Side-chain edits in a minibinder for a Nonomuraea ATPase domain protein

A tryptophan on a β-strand, with arginines nearby, marked the binding site on the target, a histidine kinase-like ATPase domain-containing protein from Nonomuraea. Every structure and every verdict on binding described here was computed, not measured.

Target sequence: MGNSEVVLWRSTTLRRDARTSWHARQATGLWLADHDPAVRSDALQIVAELVANVVQHVPNGRGRNWVGLRLGFGDGFVRLEVIDPGTPSPVPCFAPRQAGPLAESGRGLGIVACLSLRQGTRLLAGGRRVVWADVAAG

Starting binder, 66 residues: SKEEEDEDLLKFMAFELLDMIDSGLTVKDDIEAYYKKMMEYLKKSSPKVQEKIKGYVEEIEEKMAQ

Structure prediction before any mutation:
Amino acid sequence: MGNSEVVLWRSTTLRRDARTSWHARQATGLWLADHDPAVRSDALQIVAELVANVVQHVPNGRGRNWVGLRLGFGDGFVRLEVIDPGTPSPVPCFAPRQAGPLAESGRGLGIVACLSLRQGTRLLAGGRRVVWADVAAG
Amino acid sequence: SKEEEDEDLLKFMAFELLDMIDSGLTVKDDIEAYYKKMMEYLKKSSPKVQEKIKGYVEEIEEKMAQ
Repeated sequence: MGNSEVVLWRSTTLRRDARTSWHARQATGLWLADHDPAVRSDALQIVAELVANVVQHVPNGRGRNWVGLRLGFGDGFVRLEVIDPGTPSPVPCFAPRQAGPLAESGRGLGIVACLSLRQGTRLLAGGRRVVWADVAAG
Repeated sequence: SKEEEDEDLLKFMAFELLDMIDSGLTVKDDIEAYYKKMMEYLKKSSPKVQEKIKGYVEEIEEKMAQ
């Protein structure tokens, strides 16, 4: 093992539709079944809001029918990542990611900020984008 | 169409799998499970889709052999 802060040990692909948030909670709940109920409850709430943010920002269409979901562990926290399929965006991909990647989901931003240690986004290959949050697990 | 949906899913999975591999620290069993799932979808896809995904599969398999 290198000096990685997070070990990414679970990943799945979800169809992007009206039930994506439900499916994300089911997967997250199963992955955390043997964990502290409070951590699991927070993770379930956060993953639903991250998914809503991704679904809200990425319109339906060709190449956008799927989202990724990843869960990993760090020192004292659980990392949740929702991967949007991205778009050949007319908006520059160099826009400041840290300036407010969750701002358009007012309710979701409040809940994620309230329950998480930290949150953010990052750009991935293939035009994909991660929306992530760390949930205290200590 | 079914062909377009298969192509889109498999490209998405291929990029996800490459990210897991390129991290260098993802648990090998999880990489292999995701690869198996991707290959199951690929086998059910048309020859056109399989040809379009072939290059991604070759890159993935090369990296997994390391």

The binder's first helix made most of the starting interface. Its Glu4, Glu7 and Asp8 paired with target Arg62, and its Glu16 and Asp19 with target Arg70 and Arg128. Between these acidic groups, binder Leu9, Phe12 and Phe15 lay against the target's surface. Each step edited the running best, initially this design.

1. The L9W variant was set against the running best, and its predicted binding was inferior. Binder Leu9 had rested against target Trp66, whereas the variant could not be placed on the target with confidence. A bulky indole may have been hard to fit beside the target's own.

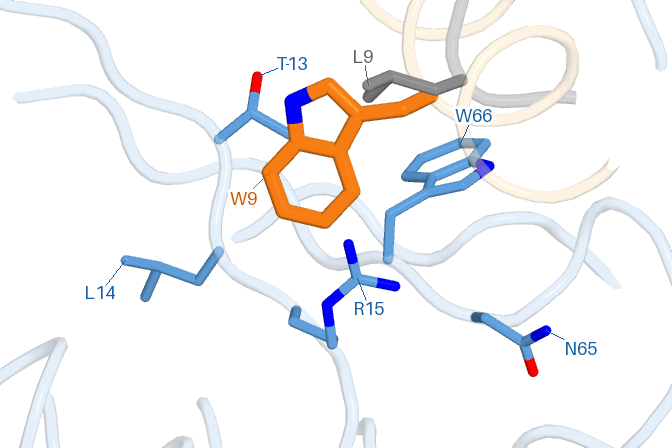
The L9W edit near target Thr13, Asn65 and Trp66, with the old side chain gray, the new one orange and target residues blue. In every panel, a dashed line is a polar contact in that particular model; the text goes by what most predictions agree on, which may be fewer bonds.

2. With L9N and L25F together, predicted binding suffered. Binder Leu9 had touched target Trp66, while Leu25, in a binder loop, had no consistent partner. The variant gave no reliable pose, and the effects of the two edits could not be separated.

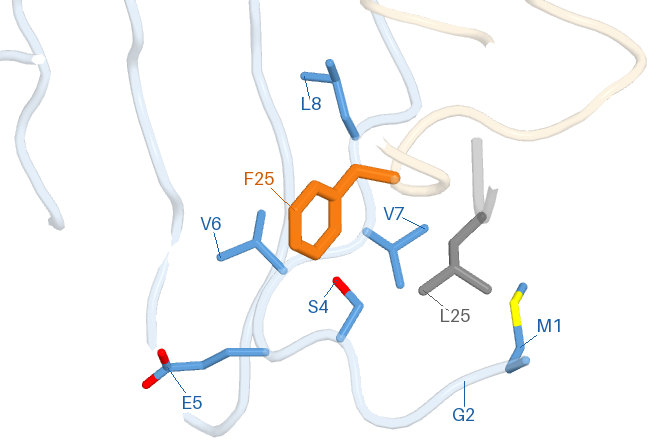
L25F, overlaid on the earlier design's pose, near target Val6, Val7 and Leu8.

3. For the L9D variant, binding was expected to be weaker than the running best's. The edit replaced the leucine next to target Trp66 with a carboxylate, and the binder's placement became uncertain. Shielding a charge from water beside an aromatic ring may have been costly.

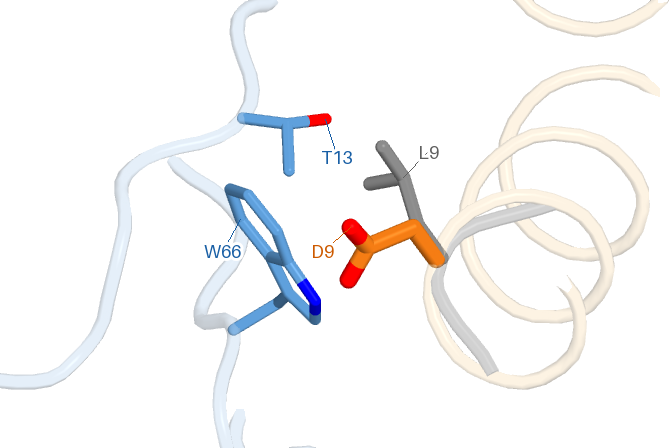
L9D, overlaid on the earlier design's pose, with target Thr13 and Trp66.

4. Carrying F12L, the modelled complex appeared less stable than the running best. Binder Phe12 had nestled among target Thr13, Trp66, Val67, Gly68, Ile83, Pro85 and Arg128. No dependable pose emerged with leucine, which was still hydrophobic but probably covered this patch less well than a flat ring.

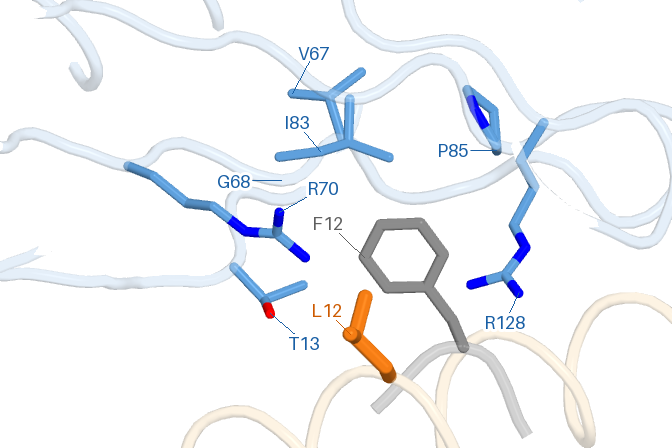
F12L among target Val67, Gly68, Ile83, Pro85 and Arg128.

5. In the prediction, the F12E variant seemed to bind less strongly than the running best. Although glutamate could in principle have paired with target Arg128, no convincing complex formed. A charged group was presumably a poor substitute for the ring against target Val67, Ile83 and Pro85.

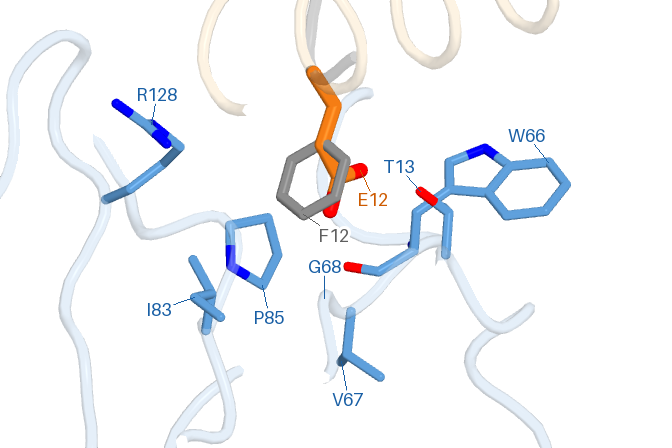
F12E, superimposed on the earlier design's pose, near target Ile83, Pro85 and Arg128.

6. Set against the running best, the D8N variant was inferior in computed binding. Binder Asp8 had formed a salt bridge with target Arg62 and a hydrogen bond to the backbone of target Gly63. Asparagine, similar in size but neutral, left the pose unresolved, suggesting that the charge helped in this design.

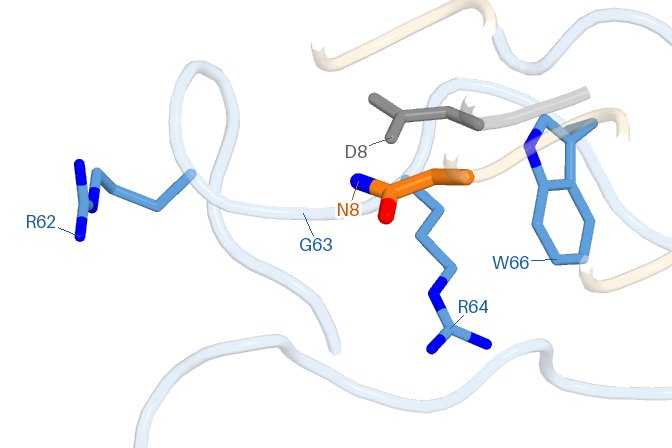
D8N beside target Arg62, Gly63 and Arg64.

7. With E7Q and D19L, modelled binding suffered. Binder Glu7 had paired with target Arg62, and binder Asp19 with target Arg70 and Arg128. With both charges removed, the binder found no clear position, though either edit might have been responsible.

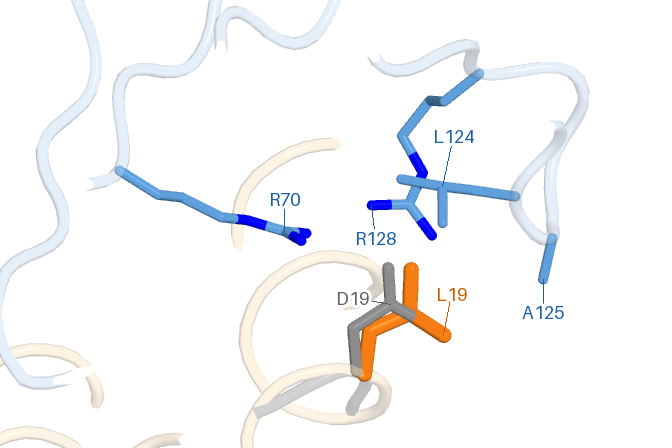
D19L, laid onto the earlier design's pose, near target Arg70 and Arg128.

8. For the D8Y variant, binding was expected to be weaker than that of the running best. A large neutral ring replaced the small acid beside target Arg62 and Gly63, and no trustworthy pose resulted. Lost charge and added bulk were both plausible causes.

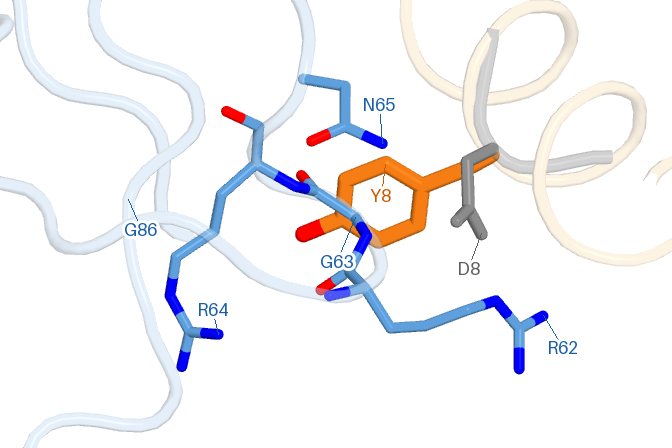
D8Y, overlaid on the earlier design's pose, beside target Arg62, Gly63 and Asn65.

9. Carrying F12I, the predicted complex appeared less stable than the running best. The variant could not be positioned reliably. Isoleucine, branched close to the backbone, probably could not reproduce the phenyl ring's fit over target Gly68, Ile83 and Pro85.

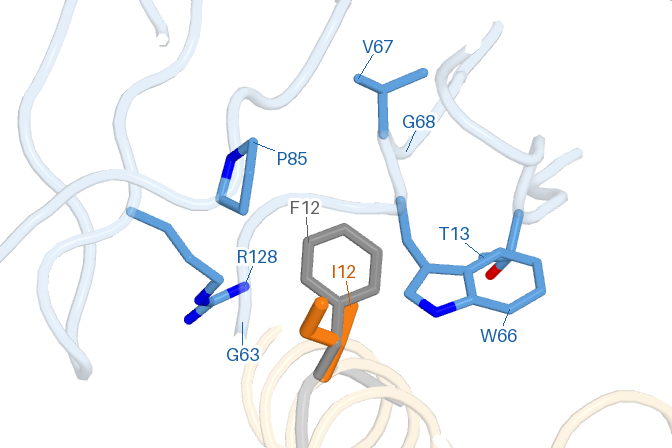
F12I, superimposed on the earlier design's pose, near target Trp66, Gly68 and Pro85.

10. The variant with D8E and L9T was compared with the running best, and its predicted binding was inferior. The old side chains had met target Arg62, Gly63 and Trp66, but the new ones had no settled placement. Glutamate kept the charge at greater length, and threonine generally suits helices less well than leucine, so either could have mattered. The starting design remained the running best.

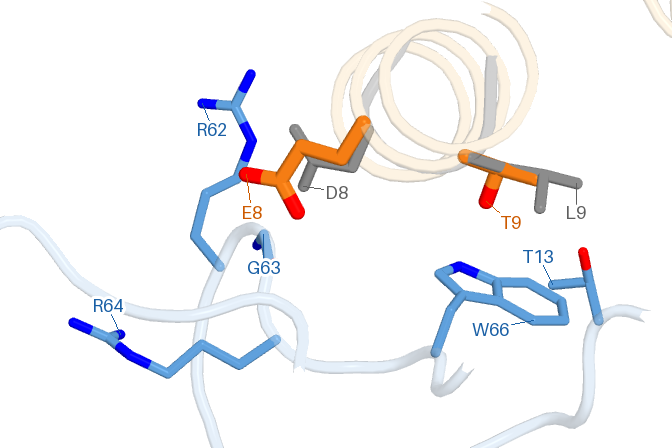
D8E and L9T, laid onto the earlier design's pose, near target Arg62, Gly63 and Trp66.

11. With F15Y, predicted binding improved greatly. Binder Tyr15 lay against target Ala125, Gly126 and Arg128, just as phenylalanine had, so its own contacts did not explain the gain, although a hydroxyl may have suited this partly polar spot. Elsewhere, binder Glu16 settled against target Arg128, binder Leu25 met target Val7, and binder Val27 made a backbone hydrogen bond with target Trp9. Binder Asp8 lost its hydrogen bond to target Gly63, and binder Phe12 its contacts with target Thr13 and Gly68. F15Y was carried forward.

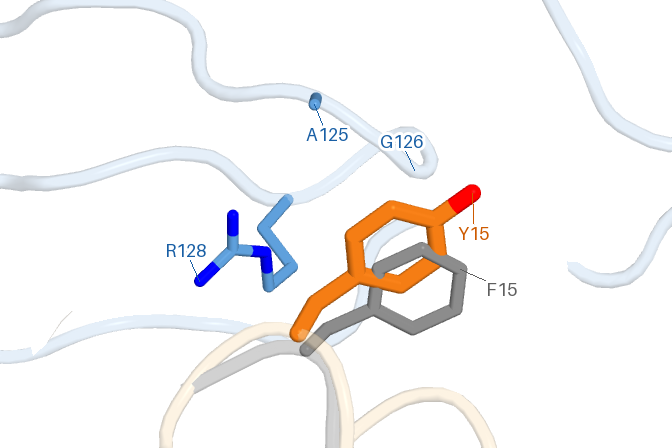
F15Y beside target Ala125, Gly126 and Arg128.

12. For the E5Q variant, binding was expected to be far weaker than the new running best's. Binder Glu5, in the first helix, had only grazed target Arg62 and Gly63, yet glutamine left the pose uncertain. Such slight contacts did not explain the loss, though longer-range attraction to the target's arginines may have contributed.

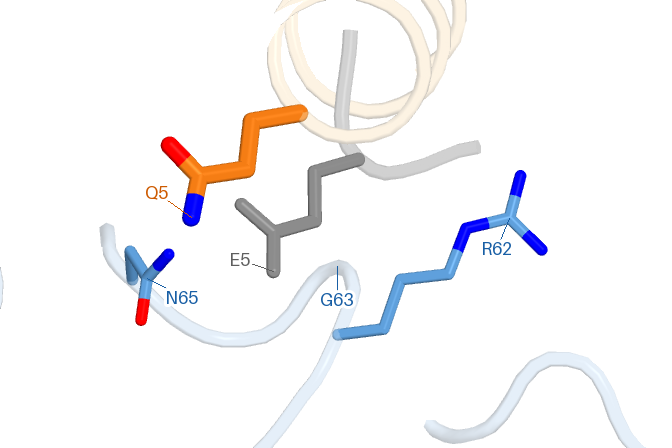
Binder edit E5Q near target Arg62, Gly63 and Asn65.

13. Carrying D19E and L25K, the modelled complex appeared far less stable than the running best. Binder Glu19 preserved the salt bridges with target Arg70 and Arg128. Binder Lys25 kept leucine's contact with target Val7 and its backbone hydrogen bond with target Trp9, adding a salt bridge to target Glu5 and a hydrogen bond to the backbone of target Val6. Binder Phe12 also regained target Gly68. These contacts did not account for the decline, and neither edit could be singled out.

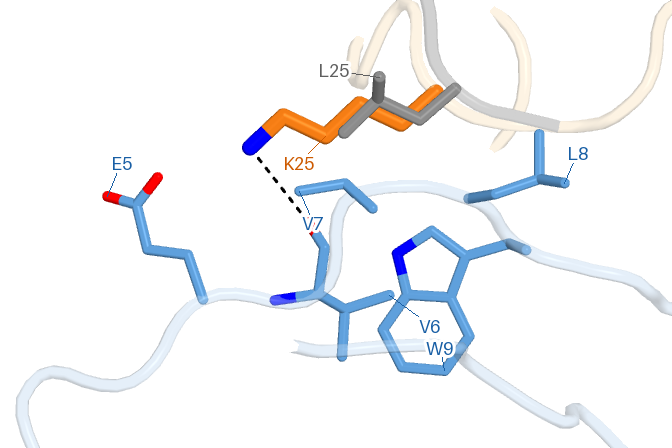
L25K beside target Glu5, Val6, Val7 and Trp9.

14. As modelled, the T26M variant seemed to bind far less strongly than the running best. In the binder's loop, Thr26 had leaned on target Trp9, whereas methionine met target Leu8. Binder Glu5, Glu7 and Asp8 gained polar contacts, but binder Glu16 lost its packing against target Arg128, binder Asp19 its salt bridge to that arginine, and binder Leu25 its contact with target Val7. The longer side chain may have shifted the binder unfavorably.

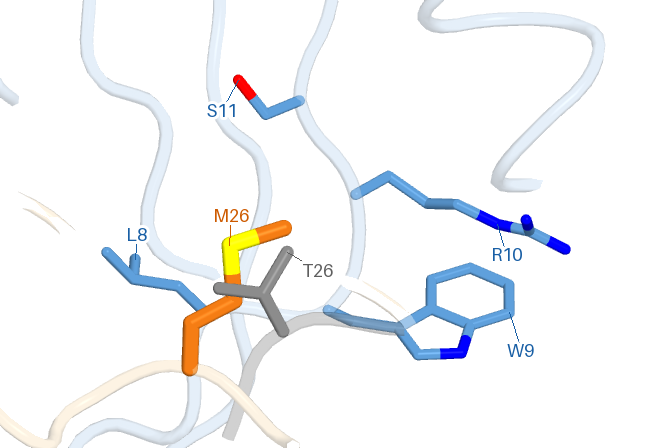
T26M beside target Leu8, Trp9 and Arg10.

15. The F12Y variant was set against the running best, and its computed binding was far inferior. Binder Phe12 had sat against target Val67, Ile83, Pro85 and Arg128, and tyrosine gave no credible pose. This largely nonpolar patch probably offered the hydroxyl too little room or no suitable partner.

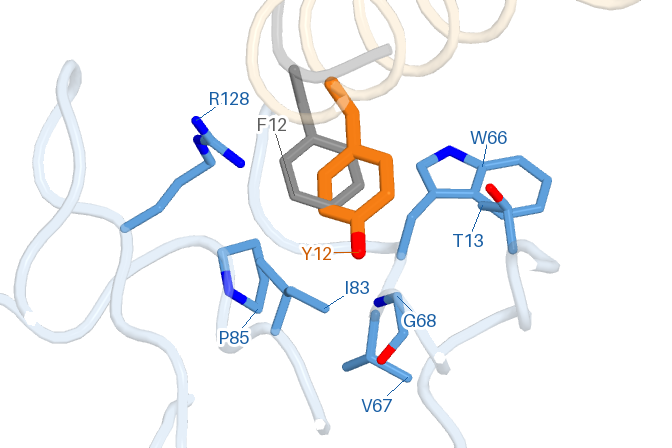
F12Y among target Val67, Ile83, Pro85 and Arg128.

16. With V27F, predicted binding was essentially unaffected. This binder loop position kept its backbone hydrogen bond with target Trp9 and its contact with target Arg10, but left target Leu8, while binder Tyr41 parted from target Trp66. An interaction made through the backbone may have made the side chain less important. The edit was not retained.

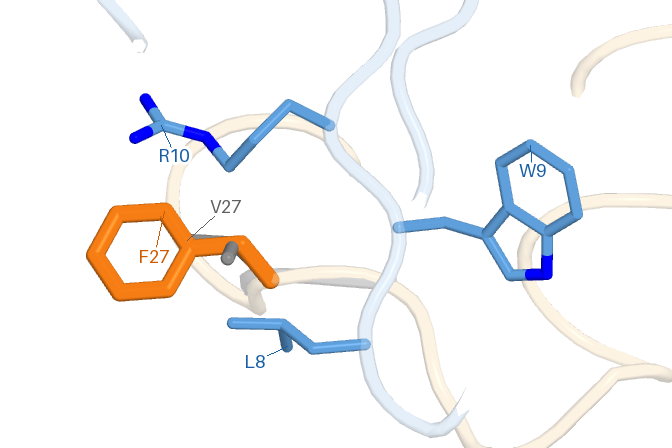
V27F alongside target Leu8, Trp9 and Arg10.

17. For the L9G variant, binding was expected to be stronger than the running best's. Glycine only brushed target Trp66, where leucine had rested against it, and binder Thr26 lost contact with target Trp9, so the contacts did not explain the gain. Having no side chain may have let the helix settle without adding bulk or polarity. The earlier edits here had been made without Tyr15, however, which limited the comparison. L9G was carried forward.

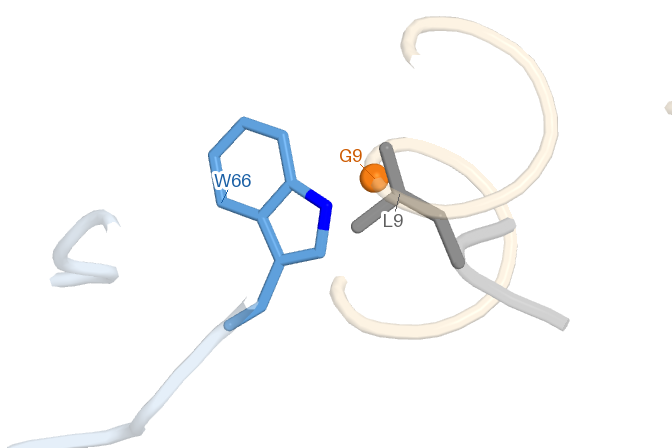
L9G next to target Trp66.

18. Carrying E16I, the predicted complex appeared far less stable than the running best. Binder Glu16 had bridged target Arg70 and Arg128 while lying against target Ile83. Isoleucine could offer packing but no charge, which probably explained why no secure pose was found.

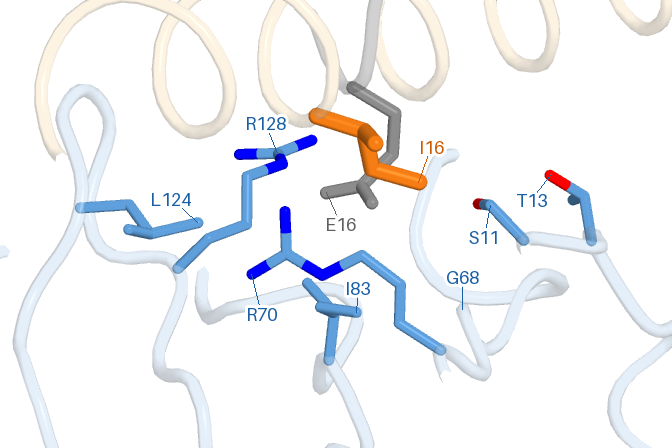
E16I near target Arg70, Ile83 and Arg128.

19. In the prediction, the variant with E5D and Y34N seemed to bind more strongly than the running best. Binder Glu5 had by then formed a salt bridge with target Arg15, whereas Asp5 merely skimmed target Gly61, Arg62, Gly63 and Asn65. In the binder's second helix, Asn34 kept tyrosine's contact with target Thr12 and hydrogen bond to target Thr13, and added hydrogen bonds to the backbone of target Ser11 and Thr13. Binder Glu16 also reached target Thr13, and binder Lys37 met target Trp66. The compact amide plausibly suited the exposed backbone, but neither edit was tested alone. Both were kept.

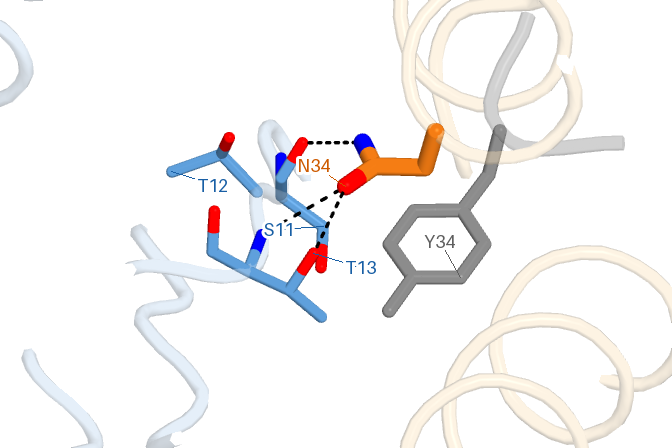
Y34N beside target Ser11, Thr12 and Thr13.

The best design overall combined E5D, L9G, F15Y and Y34N. It had a confidently modelled interface and was predicted to bind far better than the start.

Final sequence: SKEEDDEDGLKFMAYELLDMIDSGLTVKDDIEANYKKMMEYLKKSSPKVQEKIKGYVEEIEEKMAQ

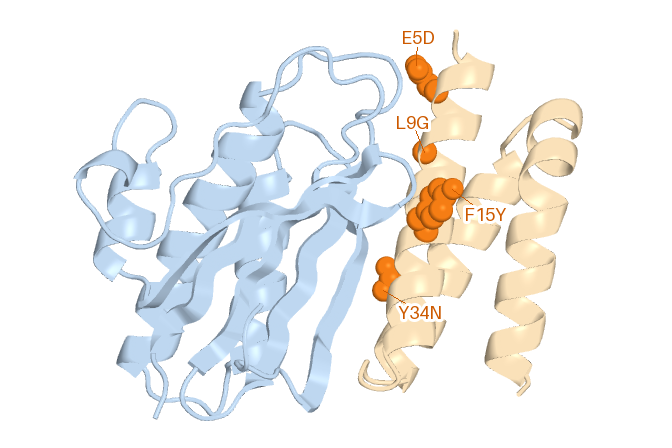
The whole final complex, with the target pale blue, the binder pale orange and side chains that differ from the start as orange spheres.

The predictions favored a binder whose first helix presented Phe12 to the patch around target Val67, Ile83 and Pro85, and Tyr15 to target Ala125, Gly126 and Arg128. They favored acids facing the arginines: Glu16 and, less directly shown, Asp19 at target Arg70 and Arg128, with Asp8 and an acid at position 5 near the target's Arg62 loop. Beside target Trp66, glycine fared best at binder position 9, at least alongside Tyr15.

Beyond that helix, the favored binder joined the backbone of its Leu25 and Val27 to that of target Trp9, kept Thr26, and offered Asn34, tested only with Asp5, to target Ser11 and Thr13. The predictions argued against aliphatic, charged or hydroxyl-bearing replacements for binder Phe12, against tryptophan or aspartate at position 9, against methionine at position 26, and against removing the negative charge at positions 5, 8 or 16.